Researcher: The target is an ester cyclase from Bacteroidota.

Target sequence: MNNQEIVGKWFNAVWGEEYNPAVIAELASEDMVMKYPLHGERRGYQEIKEMLDELRTAFPDLKFQCTGLIEDKNIVAGKWEGGGTHTGPEFSDLPKIPGLPALVLPENSGRRAEWTGMSYFKIENGKIVSEIGEEDALGAALQFGLLTVK

Starting binder: GEEERAREAARAAYRQRLATFEEILALLREDIRDPETLDEFLDTFGEDLRKARRYLARLDDAGVRV

This is the structural model for those sequences.
Amino acid sequence: MNNQEIVGKWFNAVWGEEYNPAVIAELASEDMVMKYPLHGERRGYQEIKEMLDELRTAFPDLKFQCTGLIEDKNIVAGKWEGGGTHTGPEFSDLPKIPGLPALVLPENSGRRAEWTGMSYFKIENGKIVSEIGEEDALGAALQFGLLTVK
Amino acid sequence: GEEERAREAARAAYRQRLATFEEILALLREDIRDPETLDEFLDTFGEDLRKARRYLARLDDAGVRV
Repeated sequence: MNNQEIVGKWFNAVWGEEYNPAVIAELASEDMVMKYPLHGERRGYQEIKEMLDELRTAFPDLKFQCTGLIEDKNIVAGKWEGGGTHTGPEFSDLPKIPGLPALVLPENSGRRAEWTGMSYFKIENGKIVSEIGEEDALGAALQFGLLTVK
Repeated sequence: GEEERAREAARAAYRQRLATFEEILALLREDIRDPETLDEFLDTFGEDLRKARRYLARLDDAGVRV
């Protein structure tokens, strides 16, 4: 697989409709760093899988789709869109905002958000070593009803 | 009051979003040395960045400026 195919397989299995965490050990380096505004930084197989499992349990219908991948050597970047509905347990893996109480989605809130973002992937020796994402986390929080802006 | 703190928090969250976006763009500029390839990345993603900056500017006044 070339680097764009590696990232495509990873993204579809991790963020797409049919979650398959087996790709973590297959496609990620042991020290892979994943960083997103919603979830903070995660490092290594265990932390990344724990975050994804919690997310997938909270949002069983979670689905993101890449809408374009661009590759240069060992760098892949892509745009994406998607979202999910919170029908699982209480979920608090959400941004920490100074001066506000912790953001929490109460168990089975039924709240839904859709948002967009951009992700940067670096590949070394056929393994993903970093995934750094930008996302409309404020837009998601507003749609989830966690924040209001007047 | 509570509304003022909510507006400050929304701005802080959105500044963090733009900082992350700028971090990704800096990584692209550092890692992609071919100018034509870099331009392709920036053209592809620059529209989203411009939209995000415009949205933040509207949030400066209580998060909504119409």

Modeller: All the structures and binding effects here are computed predictions, not laboratory measurements.

Researcher: Hypothetically, would Ala9Asn + Leu28Asp make this binder worse at binding the target or better?

Modeller: Worse, by prediction, so the starting design remains the parent, the best so far on which each round builds. In the binder's first helix, Ala9 rests against target Ile97 and Leu100, and Leu28 against target Tyr120. The variant cannot be placed reliably. Polar groups probably suit these greasy surfaces poorly, though either substitution could be responsible.

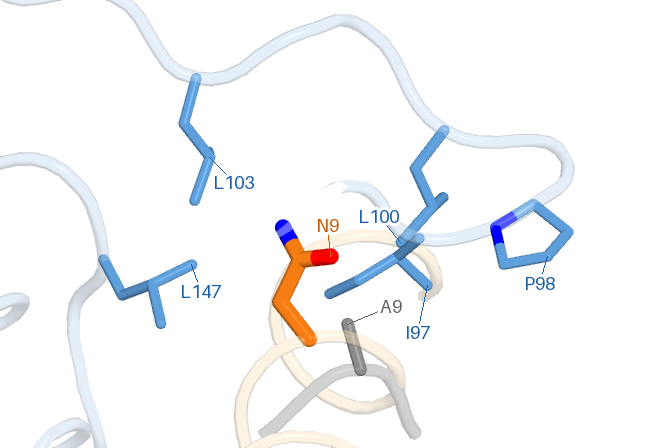
Ala9Asn near target Ile97 and Leu100, with the old side chain gray, the new one orange and target residues blue. These views use one predicted model apiece and draw its polar contacts as dashes; the text counts only contacts that most of the models share.

Researcher: Is Arg17Ile + Ile24Arg something I'd regret ordering, binding-wise?

Modeller: Probably; predicted binding gets worse. Binder Arg17 forms salt bridges with target Glu134 and Asp136, while Ile24 lies across target Met118 and Ile132 through Glu134. The new arrangement is uncertain, but losing a charge pairing and putting a charge on a largely nonpolar patch could both hurt. The parent stays.

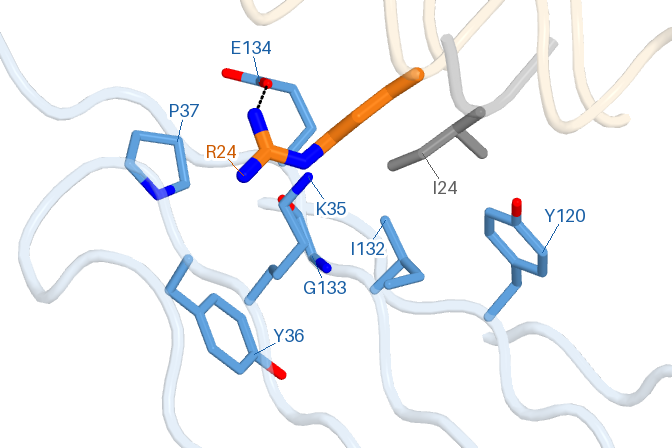
Ile24Arg beside target Tyr120, Ile132, Gly133 and Glu134.

Researcher: Following Asp31Trp, how does the binder compare with the parent?

Modeller: It is expected to bind worse and is dropped. Binder Asp31 touches target Ile75, hydrogen-bonds to Tyr120 and pairs with Lys122. Tryptophan is much bulkier and cannot reproduce a carboxylate's interactions, a plausible cause, although no dependable structure emerges.

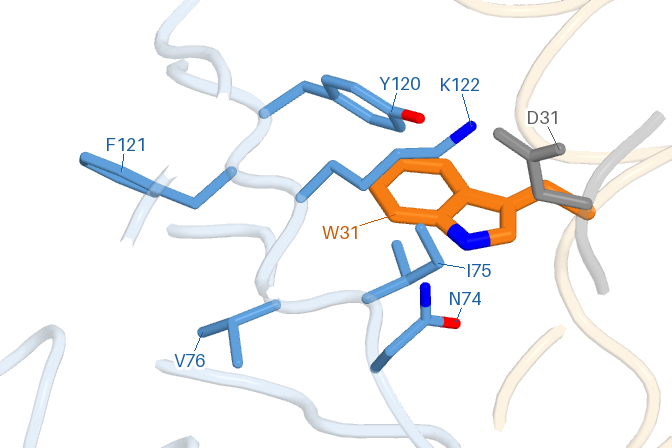
Asp31Trp laid onto the parent's pose, near target Ile75, Tyr120 and Lys122.

Researcher: If Glu40Ala + Thr44Val were made, would binding suffer?

Modeller: No, modelled binding holds steady, and the parent stays. Both positions, in the binder's second helix, lean on target Ile70. Ala40 only grazes it, while Val44 keeps that contact and reaches target Lys79. Elsewhere, binder Arg5 gains a hydrogen bond to the backbone of target Gly99, and binder Ala10 leaves target Leu138. Gains and losses may cancel.

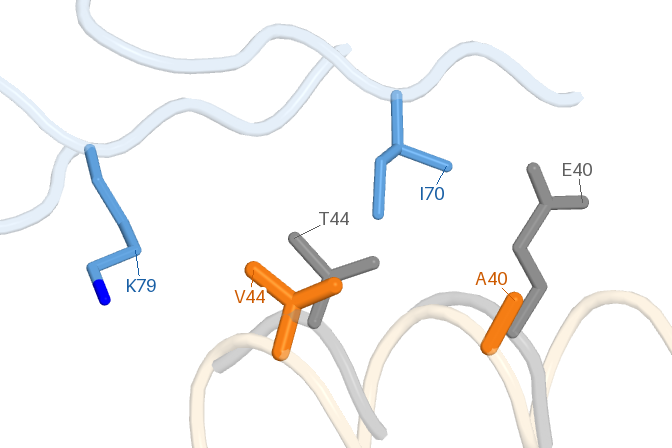
Glu40Ala + Thr44Val beside target Ile70 and Lys79.

Researcher: Would Ile32Ser + Glu40Ala make binding worse or better?

Modeller: Neither, as predicted, so the pair is set aside. Ile32, in the binder's connecting loop, touches target Asp72, and binder Glu40 touches target Ile70. Both side chains may be dispensable, but the variant's placement is too doubtful to show why.

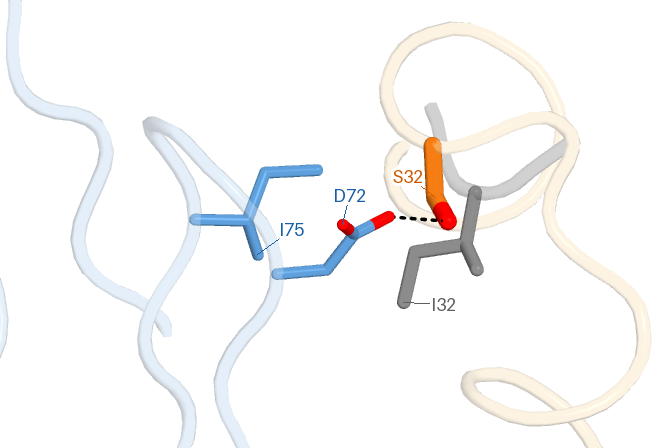
Ile32Ser near target Asp72 and Ile75.

Researcher: Would I regret ordering Glu23Lys?

Modeller: Probably; predicted binding weakens, and the parent stays. Glu23, in the binder's first helix, forms a salt bridge with target Lys35. A lysine here would likely turn that attraction into repulsion, though the variant's position on the target is uncertain.

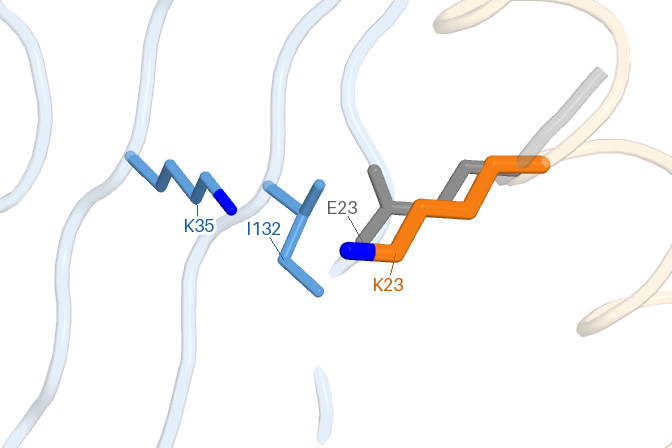
Glu23Lys near target Lys35 and Ile132.

Researcher: Following Glu3Ile, how does binding compare with the parent's?

Modeller: Computed binding is comparable, and the parent stays. Glu3, near the binder's amino terminus, has a salt bridge to target Lys150 that isoleucine cannot form. That bridge perhaps contributes little, though the new complex is uncertain.

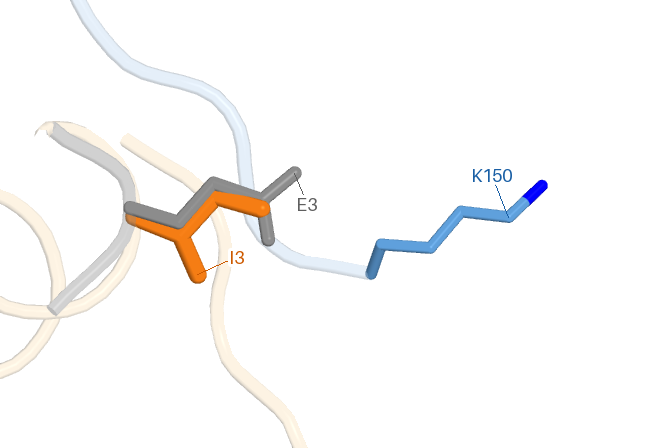
Glu3Ile beside target Lys150.

Researcher: If Phe41Leu + Asp48Thr were made, would binding suffer?

Modeller: No, it is predicted to hold steady, and neither is kept. In the second helix, Phe41 covers target Ile70, Glu71 and Ala77, whereas leucine reaches only Ile70. Binder position 48 trades a salt bridge with target Lys79 for contact with Met118. Binder Ile24 and Thr44 lose some packing, perhaps offset by a new hydrogen bond from the backbone of binder Asp34 to target Asp72.

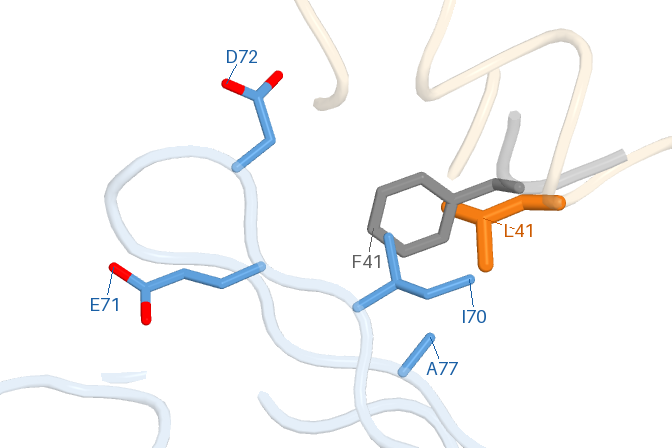
Phe41Leu near target Ile70, Glu71 and Ala77.

Researcher: Hypothetically, would Leu59Val make binding worse or better?

Modeller: Neither; it is expected to stay about the same. Leu59, late in the second helix, only brushes target Leu138, and valine makes no lasting contact, suggesting a peripheral position. Binder Tyr14, Phe21 and Thr37 also lose contacts without evident cost. The parent stays.

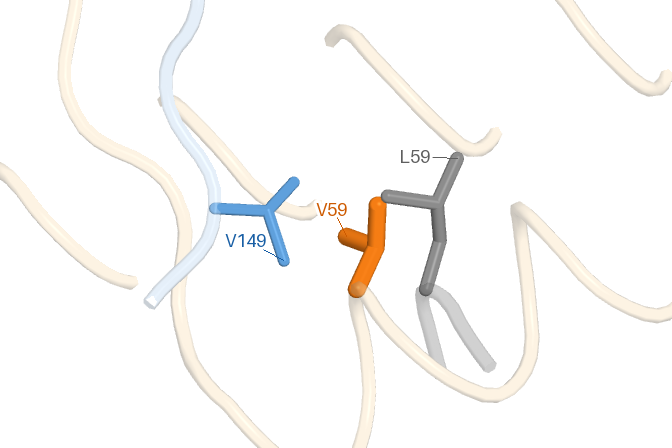
Leu59Val near target Val149, with the old binder laid onto the new pose.

Researcher: Is Leu28Gln + Val64Ile something I'd regret ordering?

Modeller: Probably; binding is worse in the prediction, so both are dropped. Binder Leu28 meets target Tyr120, and binder Val64 meets target Val149. Their replacements cannot be located with confidence. Another setback involving a polar residue at 28 suggests that the tyrosine ring prefers a hydrophobic neighbour, but neither round isolates that substitution.

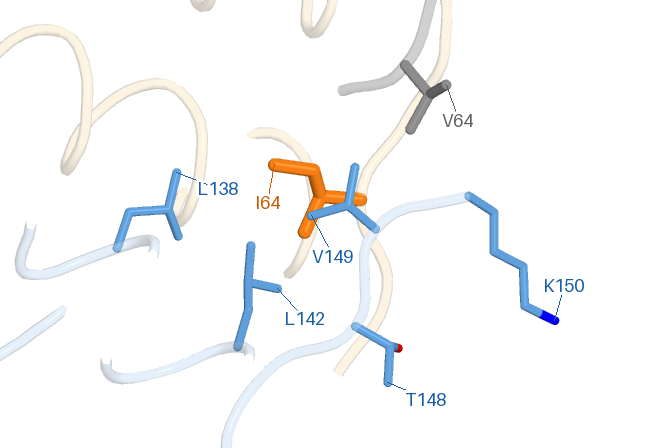
Val64Ile laid onto the parent's pose, near target Leu142, Thr148 and Val149.

Researcher: Following Ile24Ser + Phe41Leu, how does the binder compare with the parent?

Modeller: Its modelled binding is worse, and the parent stays. No trustworthy arrangement emerges, but small, polar serine is unlikely to replace isoleucine against target Met118 and Ile132. Since Phe41Leu is tolerated alongside Asp48Thr, Ile24Ser is the likelier cause.

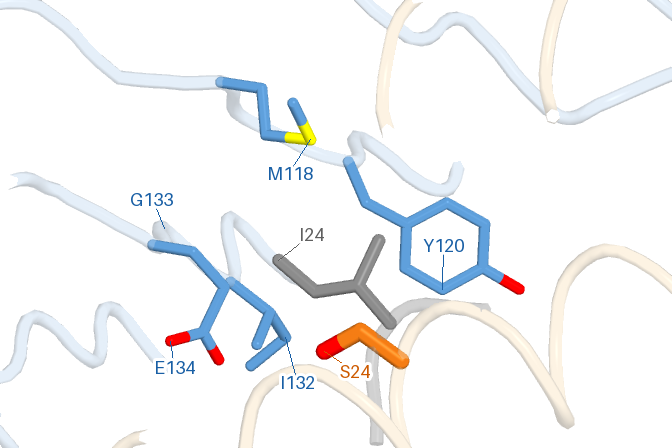
Ile24Ser beside target Met118, Ile132 and Glu134.

Researcher: If Phe41Met were made, would binding suffer?

Modeller: No, the variant is predicted to bind better and becomes the parent. Methionine keeps contact with target Ile70 and Ala77 while letting go of Glu71. The backbone of binder Asp34 gains a hydrogen bond to target Asp72, and binder Asp31 loses its bridge to target Lys122. That hydrogen bond also appears with Phe41Leu + Asp48Thr, so the advantage may lie in a flexible chain that, unlike leucine, still reaches Ala77.

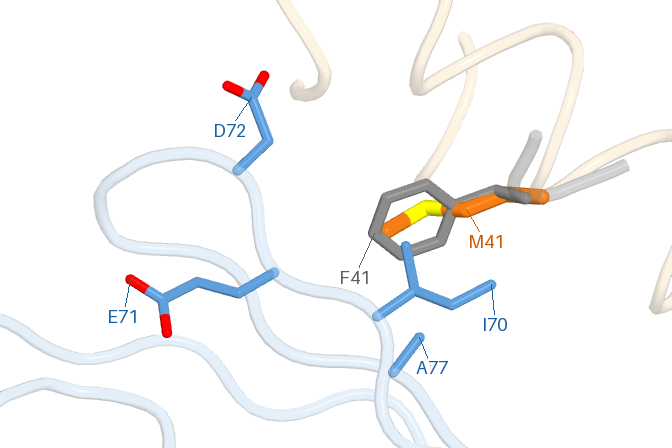
Phe41Met near target Ile70, Asp72 and Ala77.

Researcher: Would Asp34Pro + Met41Leu make this binder worse or better?

Modeller: Far worse in predicted binding, and both are discarded. Proline lacks an amide hydrogen and restricts the backbone, so it could break the loop's hydrogen bond to target Asp72. Leucine may also give up methionine's fit against target Ile70 and Ala77. With no reliable structure, both explanations are tentative.

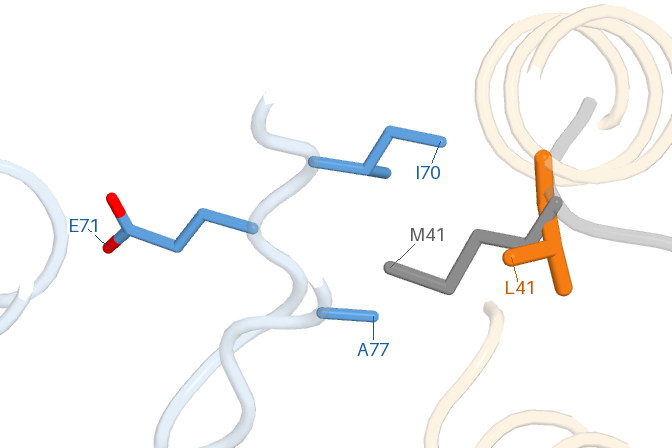
Met41Leu beside target Ile70, Glu71 and Ala77.

Researcher: Binding-wise, would I regret ordering Leu25Val?

Modeller: Not really; predicted binding is about unchanged, so the parent stays. Leu25, in the first helix, merely skims target Met118, and the shorter valine has no consistent contact. There is apparently little to lose here.

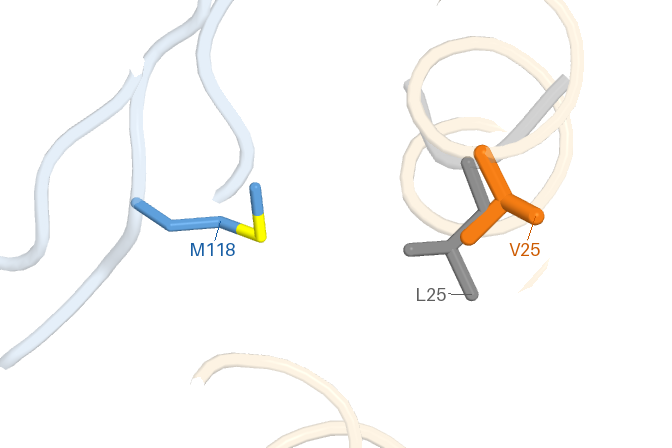
Leu25Val near target Met118.

Researcher: Following Arg17Gly + Ile32Leu, how does binding compare?

Modeller: Computed binding is far worse than the parent's, and the pair is rejected. Glycine removes the side chain that bridges to target Glu134 and Asp136 and hydrogen-bonds to the Glu135 backbone, and it may loosen the helix. Binder Ile32 touches target Asp72 and Ile75, but its earlier tolerance of serine points suspicion toward Arg17Gly. The variant's own contacts are unresolved.

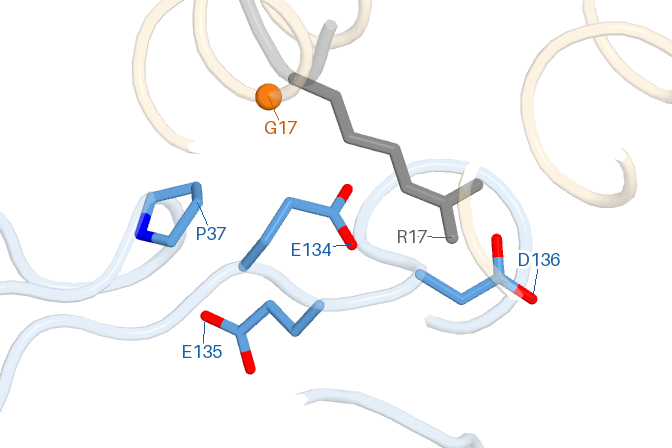
Arg17Gly beside target Glu134, Glu135 and Asp136.

Researcher: If Phe45Met + Arg65Gln were made, would binding suffer?

Modeller: Yes, it is modelled as worse, so the parent stays. Phe45, in the second helix, spans target Ile70, Ala77, Gly78, Lys79 and Met118. Methionine retains only Met118, which binder Phe21 and Ile24 stop touching. Binder Gln65 preserves backbone hydrogen bonding to target Thr148 and removes a positive charge near target Lys150. That looks harmless, so losing the broad aromatic ring is the likelier problem.

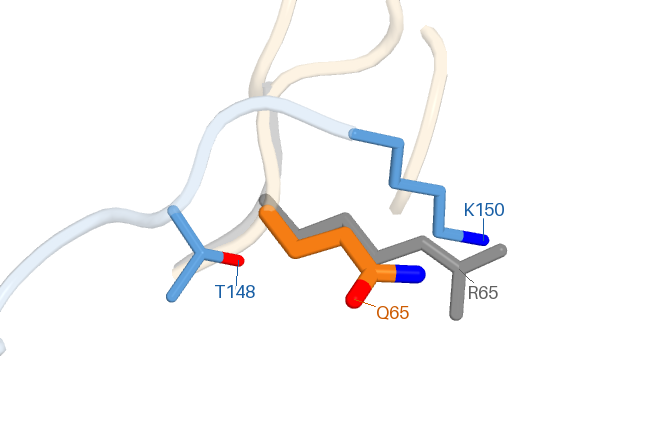
Arg65Gln near target Thr148 and Lys150.

Researcher: Hypothetically, would Ala13Leu + Arg65Phe make binding worse or better?

Modeller: Better, by prediction, and this becomes the parent. In the first helix, Ala13 touches only target Ile97, while leucine also reaches Pro95 and Leu138, plausibly filling a hydrophobic gap. Phe65 gives up the backbone bond to target Thr148 and scarcely meets Val149 and Lys150, but removes a possible charge repulsion. Binder Ala9, Gln16 and Ile24 gain contacts with target Leu147, Pro37 and Tyr120, respectively. This round cannot divide the credit.

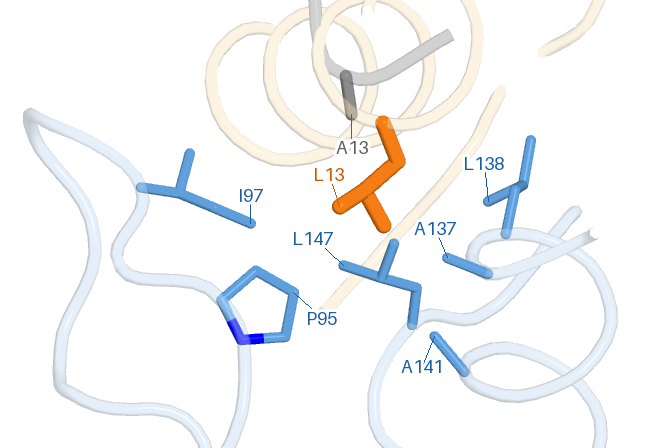
Ala13Leu among target Pro95, Ile97 and Leu138.

Researcher: Is Tyr14Val + Thr20Val something I'd regret ordering?

Modeller: No, predicted binding improves, and both carry forward. Val14 keeps tyrosine's contact with target Leu138 using less bulk. Val20, further along the first helix, still meets target Glu134 and adds Pro37, which binder Gln16 releases. Exchanging a hydroxyl for a methyl may suit the nonpolar proline ring, though either substitution could supply the gain.

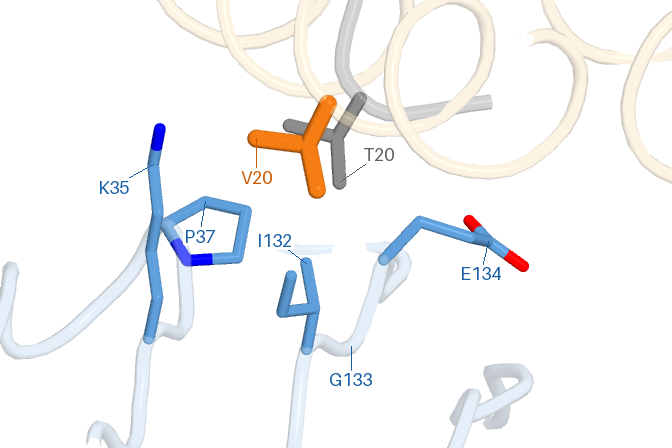
Thr20Val beside target Pro37 and Glu134.

Researcher: Following Val20Ala + Phe65Arg, how does the binder compare with the parent?

Modeller: It is expected to bind better, and both are kept. Ala20 still touches target Pro37 and Glu134, and binder Glu23 gains contact with target Ile132. Phe65 rests on target Lys150 in this parent, whereas the restored arginine has no stable partner. A smaller, helix-favoring residue at 20 may help the binder settle, but the contacts do not clearly explain the gain.

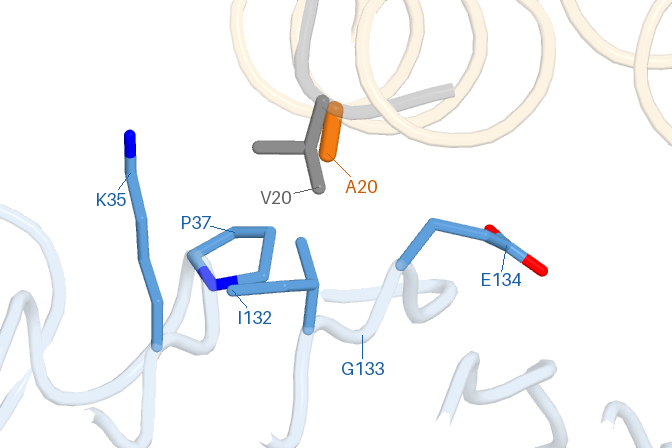
Val20Ala near target Pro37, Ile132 and Glu134.

Researcher: Which design comes out best overall?

Modeller: The one carrying Ala13Leu + Tyr14Val + Thr20Ala + Phe41Met. It is predicted to bind far better than the start, with a confidently modelled interface.

Its sequence is: GEEERAREAARALVRQRLAAFEEILALLREDIRDPETLDEMLDTFGEDLRKARRYLARLDDAGVRV

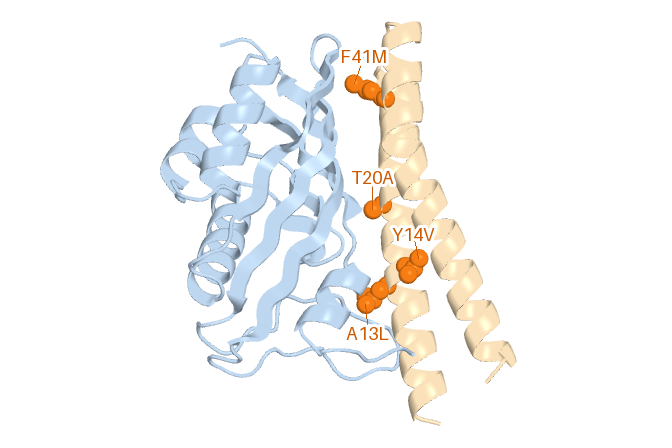
The final complex, with the target pale blue, the binder pale orange and side chains that differ from the start as orange spheres.

Researcher: What does this target want from a binder?

Modeller: The predictions favor hydrophobic packing bordered by matched polar groups. On the binder's first helix, that means leucine at 13 against target Pro95, Ile97 and Leu138, with compact nonpolar residues at 9, 14 and 20. Binder Phe21, Ile24, Leu27 and Leu28 cover the target strands around Met118, Tyr120 and Ile132. On the second helix, they favor flexible methionine at 41 against target Ile70 and Ala77, and a broad aromatic ring at 45.

They also favor keeping binder Arg17 opposite target Glu134 and Asp136, binder Glu23 opposite target Lys35, and binder Asp31 bonded to target Tyr120, with the loop backbone free to bond to target Asp72.

They disfavor reversing the charge at 23 or putting tryptophan at 31. Paired substitutions, which are weaker evidence, also warn against polar residues at 9, 24 and 28, proline at 34, and removing Arg17 or Phe45. Binder positions 3, 25, 40, 44 and 59 appear more forgiving.